# Recognition of Cas2 by a Nanobody: A Case Study in Interface Substitution

The target is the CRISPR-associated protein Cas2 from Alphaproteobacteria.

Target sequence: MAYFMINYDLEKSKDYQKLITELERLGAAKAALSSWFVELDNTTSEVRDHLSGFVDDDDILIVTAFITKPRYTRMKTPGHNWLNDRFN

Starting nanobody, with residues numbered sequentially along the chain: QVQLVESGGGLVQAGGSLRLACIASGRILSSYAIAWFRQAPGKEREFVAAIRLSGGSTYYGESVKGRFTISRDNAKNTVYLQMNRLKPEDTAVYFCAAETLISRKAFQGKAVDFWGQGTQVTVSS

Structure prediction before any mutation:
């Protein structure tokens, strides 16, 4: 299993509900308004290729794999709990 | 969108063999895993076997290890389940399923994106 952070550009006129619904189905945890953590047994390219089907061609989607615990000042509760459950 | 069609079910005597096929069509990404689940009357669906389309890694439920083999024909988008030394307890409807990414919930039935219609396997004593 690998850890990924998913980021997208929160444009006020854009509807990201398709992406959000898919992230929730995958068990992802919201870390910020447009940032999520997810744990998958896939490559970074596989995750990007799949999630790209849930956004428009002109949307920004960034998929980042990580190993070490991210540091932060503030975070939405689901993302905070997600990190603490996985990094001891 | 993915469509999954099962075939190869039927009636067989205990100790016999059957080969199920799952034909996948539509948008099939290499990240997908194709799985078999089964459901006997009055029971919950049970994981049987899965294969990753990328790399070909295979997974088996404890009740079928050593008797069932899952494989893929890369040229045909077809996944096979070879079922040997069948027992009456293997009687069930067998479903092909697809999981688009492999999460912690993989192969538990709750992470399945697409289901086939099912094929009946009946093992007589």
């Amino acid at each position: 299993m690998a850890y990924f952070m998913i980021n997208y550009d929160l444009e006020k006129s854009k509807d990201y509900q398709k992406l959000i619904t898919e992230l929730e189905r995958l068990g992802a945890a919201k870390a910020a308004l447009s940032s999520w953590f997810v744990e998958l047994d896939n490559t970074t390219s596989e995750v990007r290729d799949h999630l790209s089907g849930f956004v428009d061609d002109d949307d920004i989607l960034i998929v980042t794999a990580f190993i070490t615990k991210p540091r932060y000042t503030r975070m939405k509760t689901p993302g905070h709990n997600w990190l603490n459950d996985r990094f001891n | 969108q993915v469509q999954l069609v099962e075939s190869g079910g039927g009636l067989v005597q205990a100790g016999g063999s059957l080969r199920l096929a799952c034909i996948a069509s539509g948008r099939i990404l290499s990240s997908y895993a194709i799985a078999w689940f089964r459901q006997a009357p009055g029971k919950e669906r049970e994981f049987v076997a899965a294969i990753r389309l990328s790399g070909g890694s295979t997974y088996y439920g404890e009740s079928v290890k050593g008797r069932f083999t899952i494989s893929r024909d890369n040229a045909k988008n077809t996944v096979y389940l070879q079922m040997n030394r069948l027992k009456p307890e293997d009687t069930a409807v067998y479903f092909c399923a697809a999981e688009t990414l492999i999460s912690r919930k993989a192969f538990q039935g709750k992470a399945v994106d697409f289901w086939g219609q099912g094929t009946q396997v009946t093992v007589s004593s």

Every structure and binding effect described here is computed by a model, and none is an experimental measurement.

## Trial 1: S103P/F107R/G109L

All three substitutions lie in CDR3. S103 makes only light contact with the target's M1, L26, E39 and L40, while F107 and G109 have no lasting contact with the target.

Swapped into the starting design, S103P/F107R/G109L is predicted to impair binding to the target, so the starting design is kept. The model doesn't settle on a reliable placement for the variant, and the contacts therefore can't show which substitution is at fault. Proline restricts the backbone, which may matter in a loop, but this is only an inference.

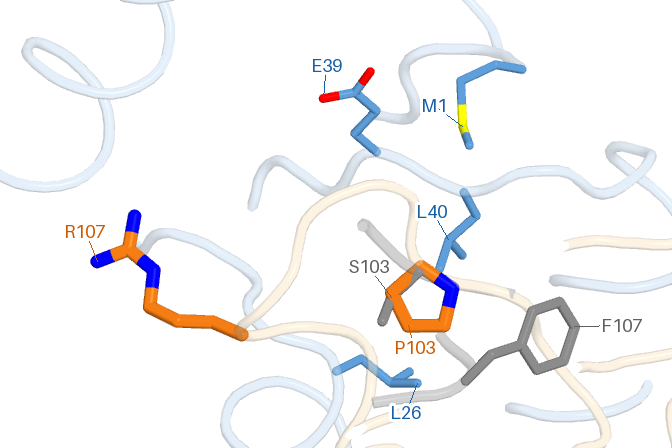
Close-up of S103P and F107R, with the old side chains gray, the new ones orange and the target's M1, L26, E39 and L40 blue. Dashes in these pictures mark polar contacts in a single prediction; some don't hold up in repeat predictions, and the text doesn't count them.

## Trial 2: R27M/R52Q

R27, in CDR1, lightly touches the target's D49 and G53. R52, in CDR2, does more: its side chain forms a salt bridge with D41, in a target loop, and hydrogen-bonds to that residue's backbone.

Shown here is the starting design carrying R27M/R52Q, which is predicted to underperform it in binding the target. It is not carried forward. No dependable pose emerges for either new residue. A likely contributor is the loss of charge at position 52, since neutral glutamine cannot form a salt bridge with D41, though R27M changes at the same time.

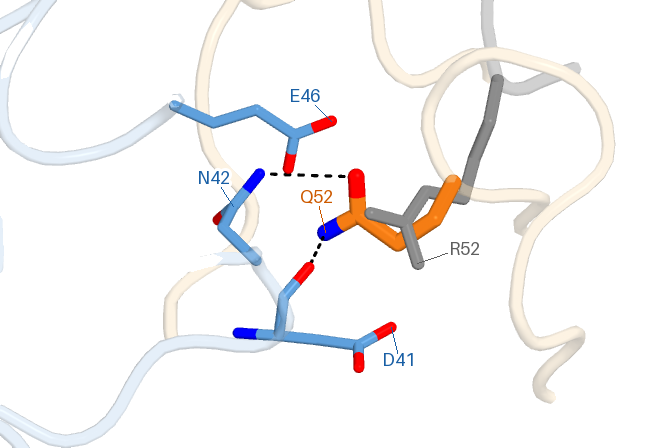
Close-up of R52Q with the target's D41, N42 and E46.

## Trial 3: G55D/T100K/S103P/F107R

This set again starts from the original nanobody. G55, in CDR2, and F107 have no lasting contact with the target. In CDR3, T100 hydrogen-bonds to the target's R25 and H50 and rests against H50, and S103 has the light contacts described in Trial 1.

Carrying G55D/T100K/S103P/F107R, the complex with the target is predicted to be far more stable than the starting design, and this variant becomes the best design so far. K100 gives up the threonine's hydrogen bonds but still lies against H50. P103 now sits against L40, K110 gains a backbone hydrogen bond to R25, and K105 comes near R86, which has the same charge. The nonpolar match between P103 and L40 probably helps, but the four substitutions can't be separated.

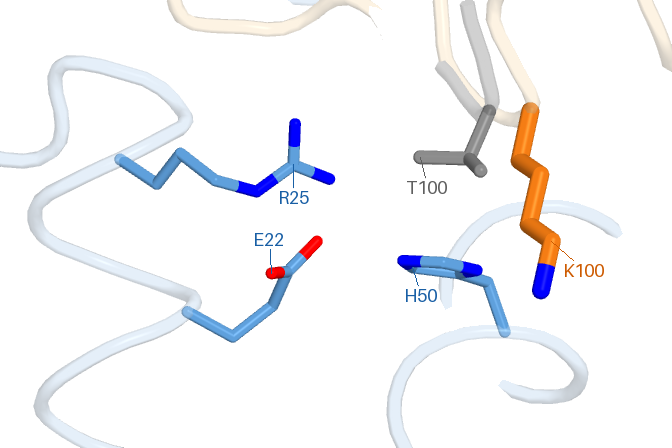
Close-up of T100K with the target's E22, R25 and H50.

## Trial 4: R52K/A111W

R52 holds D41 through its salt bridge and hydrogen bond. A111, late in CDR3, offers a backbone hydrogen bond to the target's R25.

Assessed with R52K/A111W, the binder is predicted to fall far below the best design so far, which stays unchanged. Neither new residue can be placed with confidence. Lysine keeps the positive charge of arginine, whereas tryptophan is very much larger than alanine, so crowding at position 111 is a plausible cause. The pairing leaves that unproven.

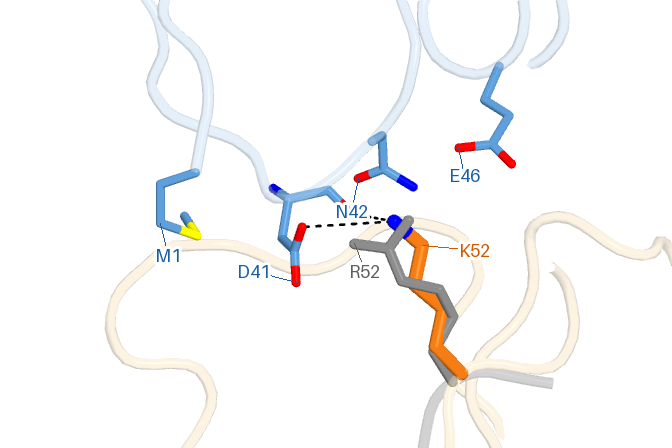
Close-up of R52K with the target's M1, D41, N42 and E46.

## Trial 5: E99L/K105P

Both positions are in CDR3. E99 has no lasting contact with the target, and K105 lies near the target's R86, positive charge facing positive charge.

Swapped into the best design so far, E99L/K105P is predicted to boost binding to the target, and it is carried forward. Neither L99 nor P105 forms a lasting contact of its own. The gain may come from removing the repulsion between K105 and R86. The contacts give no separate account of E99L.

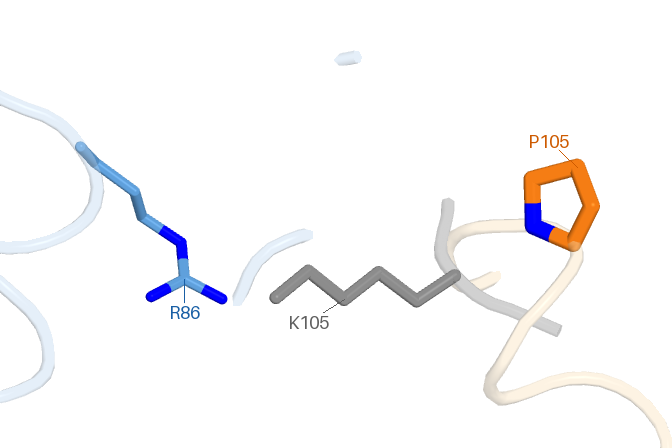
Close-up of K105P with the target's R86.

## Trial 6: Y59F/P103T/R104S

Y59, in CDR2, hydrogen-bonds to D41 and lies against it. P103 rests on L40. R104, also in CDR3, covers M1 and E39 and forms a salt bridge with E39, on a target strand.

Shown here is the binder carrying Y59F/P103T/R104S, which is predicted to underperform the best design so far, and that design is retained. F59 keeps only a faint contact with D41, T103 shifts to L26, and S104 just grazes M1. Elsewhere, L101 loses its contact with V47. Serine has no charge with which to pair with E39, a likely part of the loss, although three positions change together.

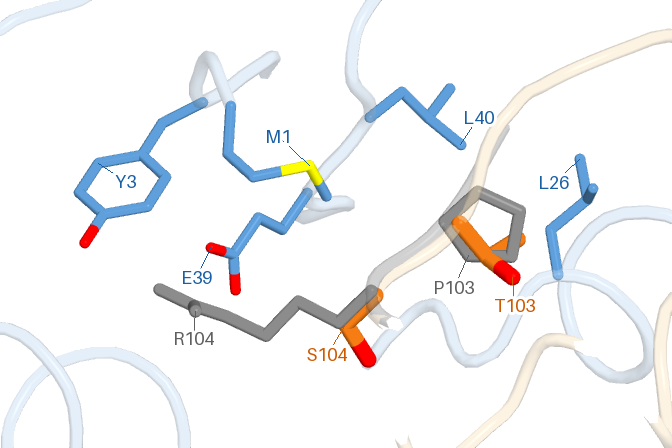
Close-up of P103T and R104S with the target's M1, Y3, L26, E39 and L40.

## Trial 7: I102F/A111V

I102, in CDR3, lies against D41, and its backbone hydrogen-bonds to D41 and N42. A111 contributes its backbone hydrogen bond to R25.

Carrying I102F/A111V, the complex with the target is predicted to be far less stable than the best design so far, which remains in place. Yet the modelled contacts look largely intact. F102 keeps the backbone hydrogen bonds and also reaches N42, while V111 keeps its own and adds contact with R25 and L26. R107 gains a hydrogen bond to the backbone of R25. Against this, L101 loses V47, V112 loses a backbone hydrogen bond to R25, and D113 moves away from the like-charged E22. These changes don't explain so large a predicted drop.

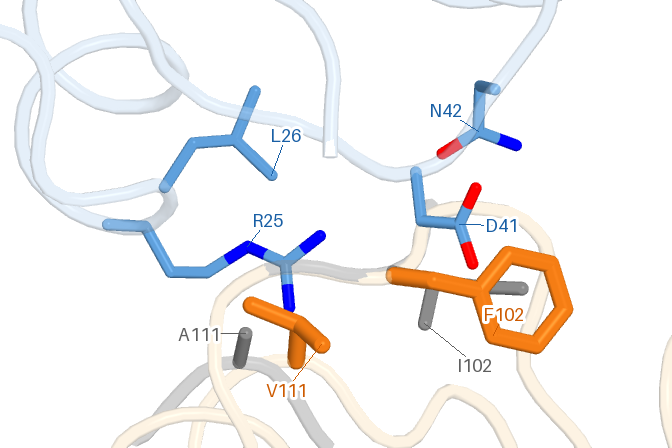
Close-up of I102F and A111V with the target's R25, L26, D41 and N42.

## Trial 8: R52N/Y59N/I102S/A111Q

Three of these residues, R52, Y59 and I102, meet D41, and I102 also reaches N42. The fourth, A111, hydrogen-bonds to R25 through its backbone.

Assessed with R52N/Y59N/I102S/A111Q, the binder is predicted to perform far worse than the best design so far and is set aside. None of the four replacements has a trustworthy placement. Neutral asparagine at position 52 cannot replace the salt bridge with D41, which probably contributes, but the individual shares are unknown.

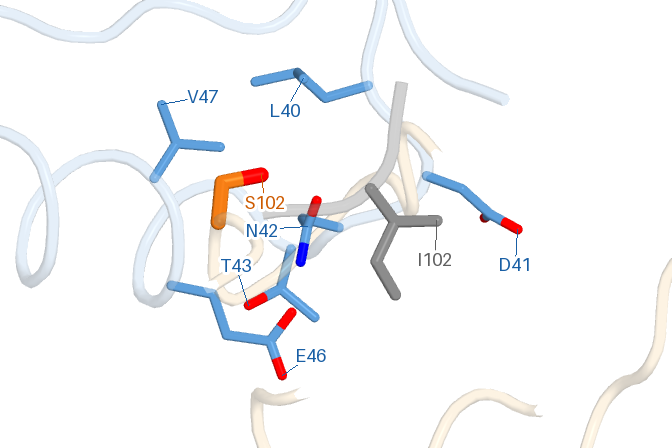
Close-up of I102S, the variant laid onto the earlier design's pose, with the target's L40, D41, N42, T43, E46 and V47.

## Trial 9: L101T/P103E/A111I

L101, in CDR3, touches five target residues: L26, L40, N42, V47 and H50. P103 sits against L40, and A111 makes its backbone hydrogen bond to R25.

Swapped into the best design so far, L101T/P103E/A111I is predicted to impair binding severely, and the earlier design stands. The model gives no reliable position for the new residues. Threonine is smaller and more polar than leucine, so it is likely to fill this largely nonpolar site less well. The other two substitutions may also contribute.

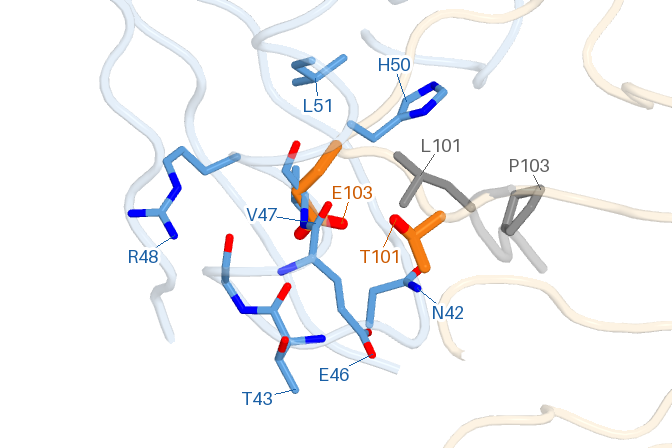
Close-up of L101T and P103E, the variant laid onto the earlier design's pose, with the target's N42, T43, T44, E46, V47, R48, H50 and L51.

## Trial 10: L101S/I102V

These neighbors meet adjoining parts of the target: L101 its five-residue site, and I102 the loop residues D41 and N42.

Shown here is the binder carrying L101S/I102V, which is predicted to underperform the best design so far by a wide margin. The best design doesn't change. Again no firm pose is available. Valine differs little from isoleucine, whereas serine is small and polar where leucine was bulky and nonpolar, so L101S is the likelier source of the loss.

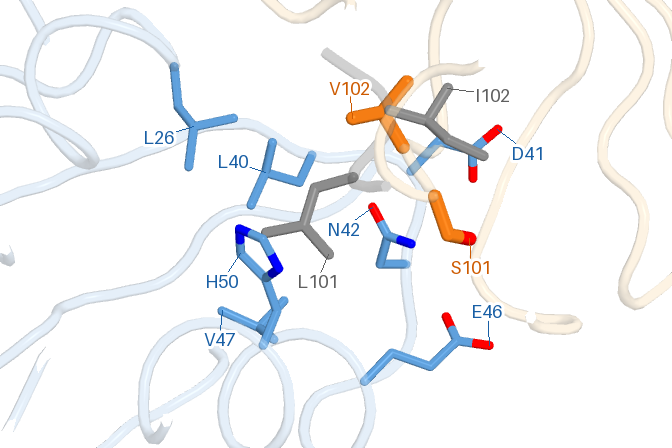
Close-up of L101S and I102V, the variant laid onto the earlier design's pose, with the target's L26, L40, D41, N42, E46, V47 and H50.

## Trial 11: Y59T/I102S

Both old side chains lie against D41. Y59 also hydrogen-bonds to it, and I102 adds backbone hydrogen bonds to D41 and N42.

Carrying Y59T/I102S, the complex with the target is predicted to be about as stable as the best design so far, which is kept. T59 has no lasting contact with the target. S102 loses the side-chain contact but retains the backbone hydrogen bonds. Meanwhile R52 settles against D41 and gains a salt bridge with E46, a charge pairing that may offset the losses.

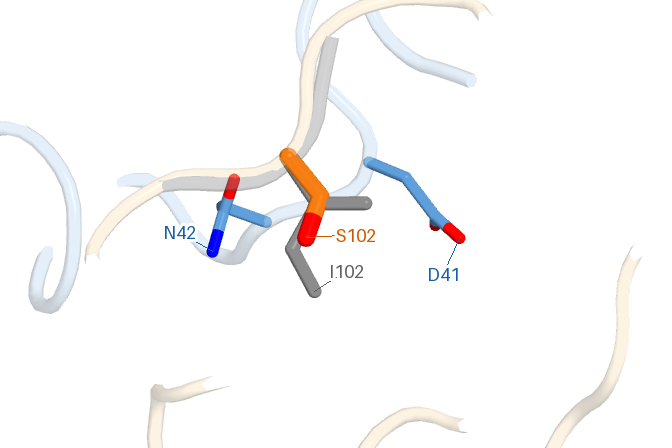
Close-up of I102S with the target's D41 and N42.

## Trial 12: Y59D/P103M/R104G

Y59 meets D41, P103 meets L40, and R104 covers M1 and E39 while pairing its charge with E39.

Assessed with Y59D/P103M/R104G, the binder is predicted to fall far short of the best design so far and is not adopted. No new contact can be read with confidence. D59 would bring a negative charge toward the negative D41, a probable source of repulsion, but the changes at 103 and 104 could matter as much.

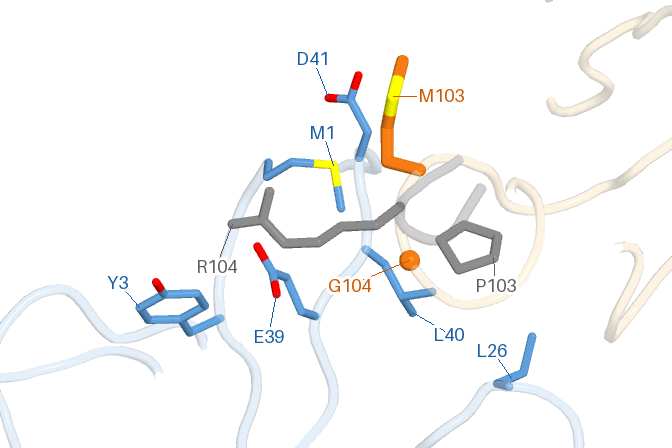
Close-up of P103M and R104G, the variant laid onto the earlier design's pose, with the target's M1, Y3, L26, E39, L40 and D41.

## Trial 13: L29S/R107F/G109E/A111V

L29, in CDR1, and G109 have no lasting contact with the target. R107 now rests against L26 and G27, and A111 keeps its backbone hydrogen bond to R25.

Swapped into the best design so far, L29S/R107F/G109E/A111V is predicted to leave binding essentially unaltered, so nothing is carried forward. F107 loses the contacts of R107, while V111 preserves the hydrogen bond to R25. P103 gains L26. R104 trades its salt bridge for a backbone-to-backbone hydrogen bond with E39 and contact with D41. L101 loses V47, and V112 loses its hydrogen bond to R25. The gains may roughly balance the losses.

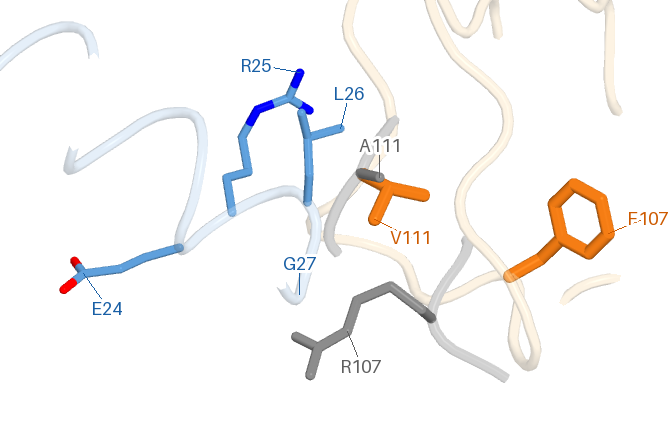
Close-up of A111V and R107F with the target's E24, R25, L26 and G27.

## Trial 14: Y59R/A111Y/D113Q

Y59 contacts D41, and A111 hydrogen-bonds to R25 through its backbone. D113, at the end of CDR3, forms a salt bridge with R25 but also lies near E22, which shares its negative charge.

Shown here is the binder carrying Y59R/A111Y/D113Q, which is predicted to be much poorer than the best design so far at binding the target. The earlier design continues. The replacements have no dependable placement. Neutral glutamine cannot maintain the salt bridge with R25, one likely reason among three simultaneous changes.

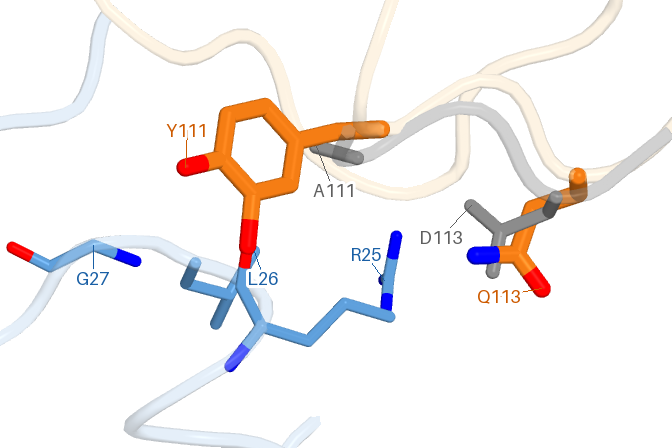
Close-up of A111Y and D113Q with the target's R25, L26 and G27.

## Trial 15: L101F/R104Y

L101 occupies its site among L26, L40, N42, V47 and H50. R104 touches M1 and E39 and forms its salt bridge with E39.

Carrying L101F/R104Y, the complex with the target is predicted to be far less stable than the best design so far, which is retained. The model offers no firm pose. Tyrosine lacks the positive charge that R104 presents to E39, a plausible cause. Phenylalanine is nonpolar like leucine but larger, and its effect can't be isolated.

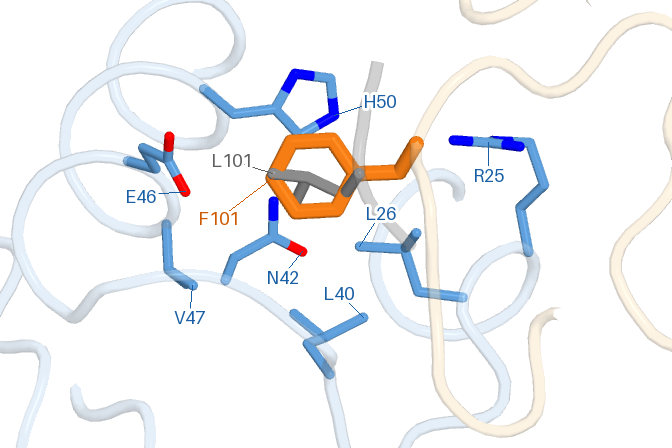
Close-up of L101F with the target's R25, L26, L40, N42, E46, V47 and H50.

## Trial 16: L29F/K100Y/R107L

L29 has no lasting contact with the target. K100 lies against H50, on a target helix, and R107 against L26 and G27.

Assessed with L29F/K100Y/R107L, the binder is predicted to underperform the best design so far, and it is not carried forward. Y100 still meets H50 and adds a backbone hydrogen bond to N42. L107 touches L26 and G27 only weakly, F29 touches nothing lastingly, and R52 gains contact with D41. On balance, these contacts don't explain the predicted loss.

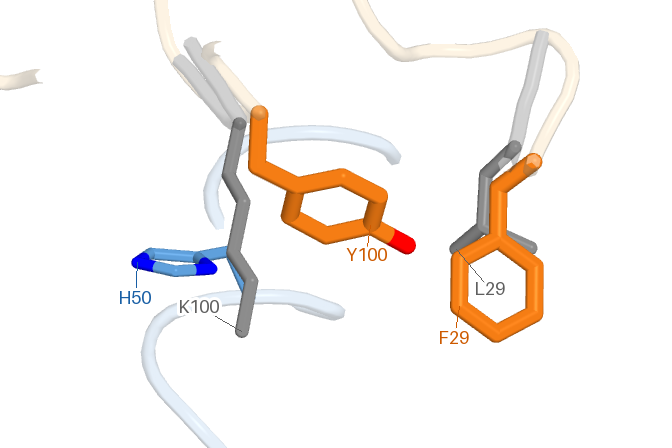
Close-up of K100Y and L29F with the target's H50.

## Trial 17: S57K/I102V/G109L

S57, in CDR2, and G109 have no lasting contact with the target. I102 lies against D41 and makes backbone hydrogen bonds to D41 and N42.

Swapped into the best design so far, S57K/I102V/G109L is predicted to boost binding to the target, and it is carried forward. K57 forms a new salt bridge with D41, V102 keeps every contact of I102, and L109 remains without lasting contact. The added charge pairing is the likeliest reason, though the three substitutions are untested apart.

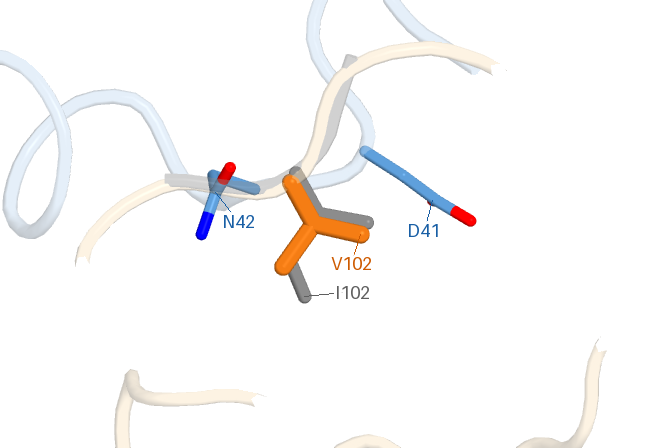
Close-up of I102V with the target's D41 and N42.

## The Final Design

The variant from Trial 17 is the best overall, with predicted binding far better than that of the starting nanobody. It combines G55D, S57K, E99L, T100K, I102V, S103P, K105P, F107R and G109L.

Final nanobody: QVQLVESGGGLVQAGGSLRLACIASGRILSSYAIAWFRQAPGKEREFVAAIRLSDGKTYYGESVKGRFTISRDNAKNTVYLQMNRLKPEDTAVYFCAALKLVPRPARQLKAVDFWGQGTQVTVSS

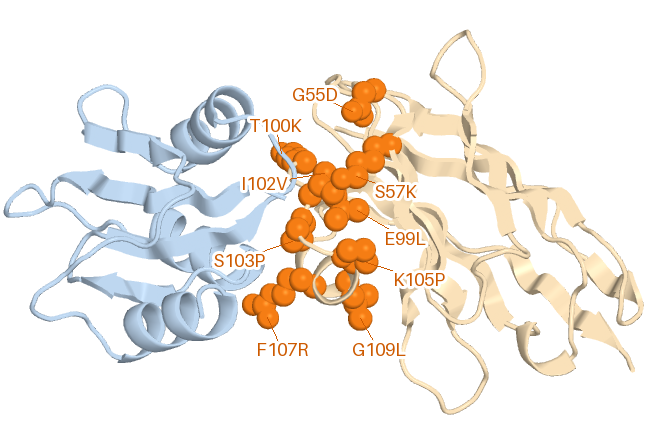
The whole final complex, with the target pale blue, the binder pale orange and the side chains that differ from the start shown as orange spheres.

## What This Target Wants from a Binder

The predictions favor positive charge facing the target's D41. R52 supplies it throughout, and K57 joins it in the final design. Every replacement of R52, even by lysine, accompanies a predicted loss, but never alone. Y59 also meets D41. Phenylalanine, asparagine, aspartate and arginine there all appear in weaker variants, yet threonine appears in one that holds level, so tyrosine seems useful rather than essential.

L101 is the central nonpolar contact. Threonine, serine and phenylalanine all coincide with large predicted losses, which favors keeping leucine. Next to it, position 102 works mainly through its backbone: valine is accepted in the final design, and serine once holds level, whereas phenylalanine is best avoided. At 103, proline suits L40, while threonine, glutamate and methionine occur only in weaker variants.

R104 is best kept to face E39, and D113 to face R25. Position 111 favors a small residue: alanine is safest, valine has a mixed record, and larger side chains accompany losses. At 100, lysine against H50 is favored over tyrosine, for reasons the contacts leave open. Positive charge near R86 is better avoided.

Finally, context matters. S103P, F107R and G109L weaken predicted binding when introduced together at the start, yet all three belong to the final design. Since no substitution is tried alone, these preferences are well-supported guesses at best, and single changes would be the natural way to test them.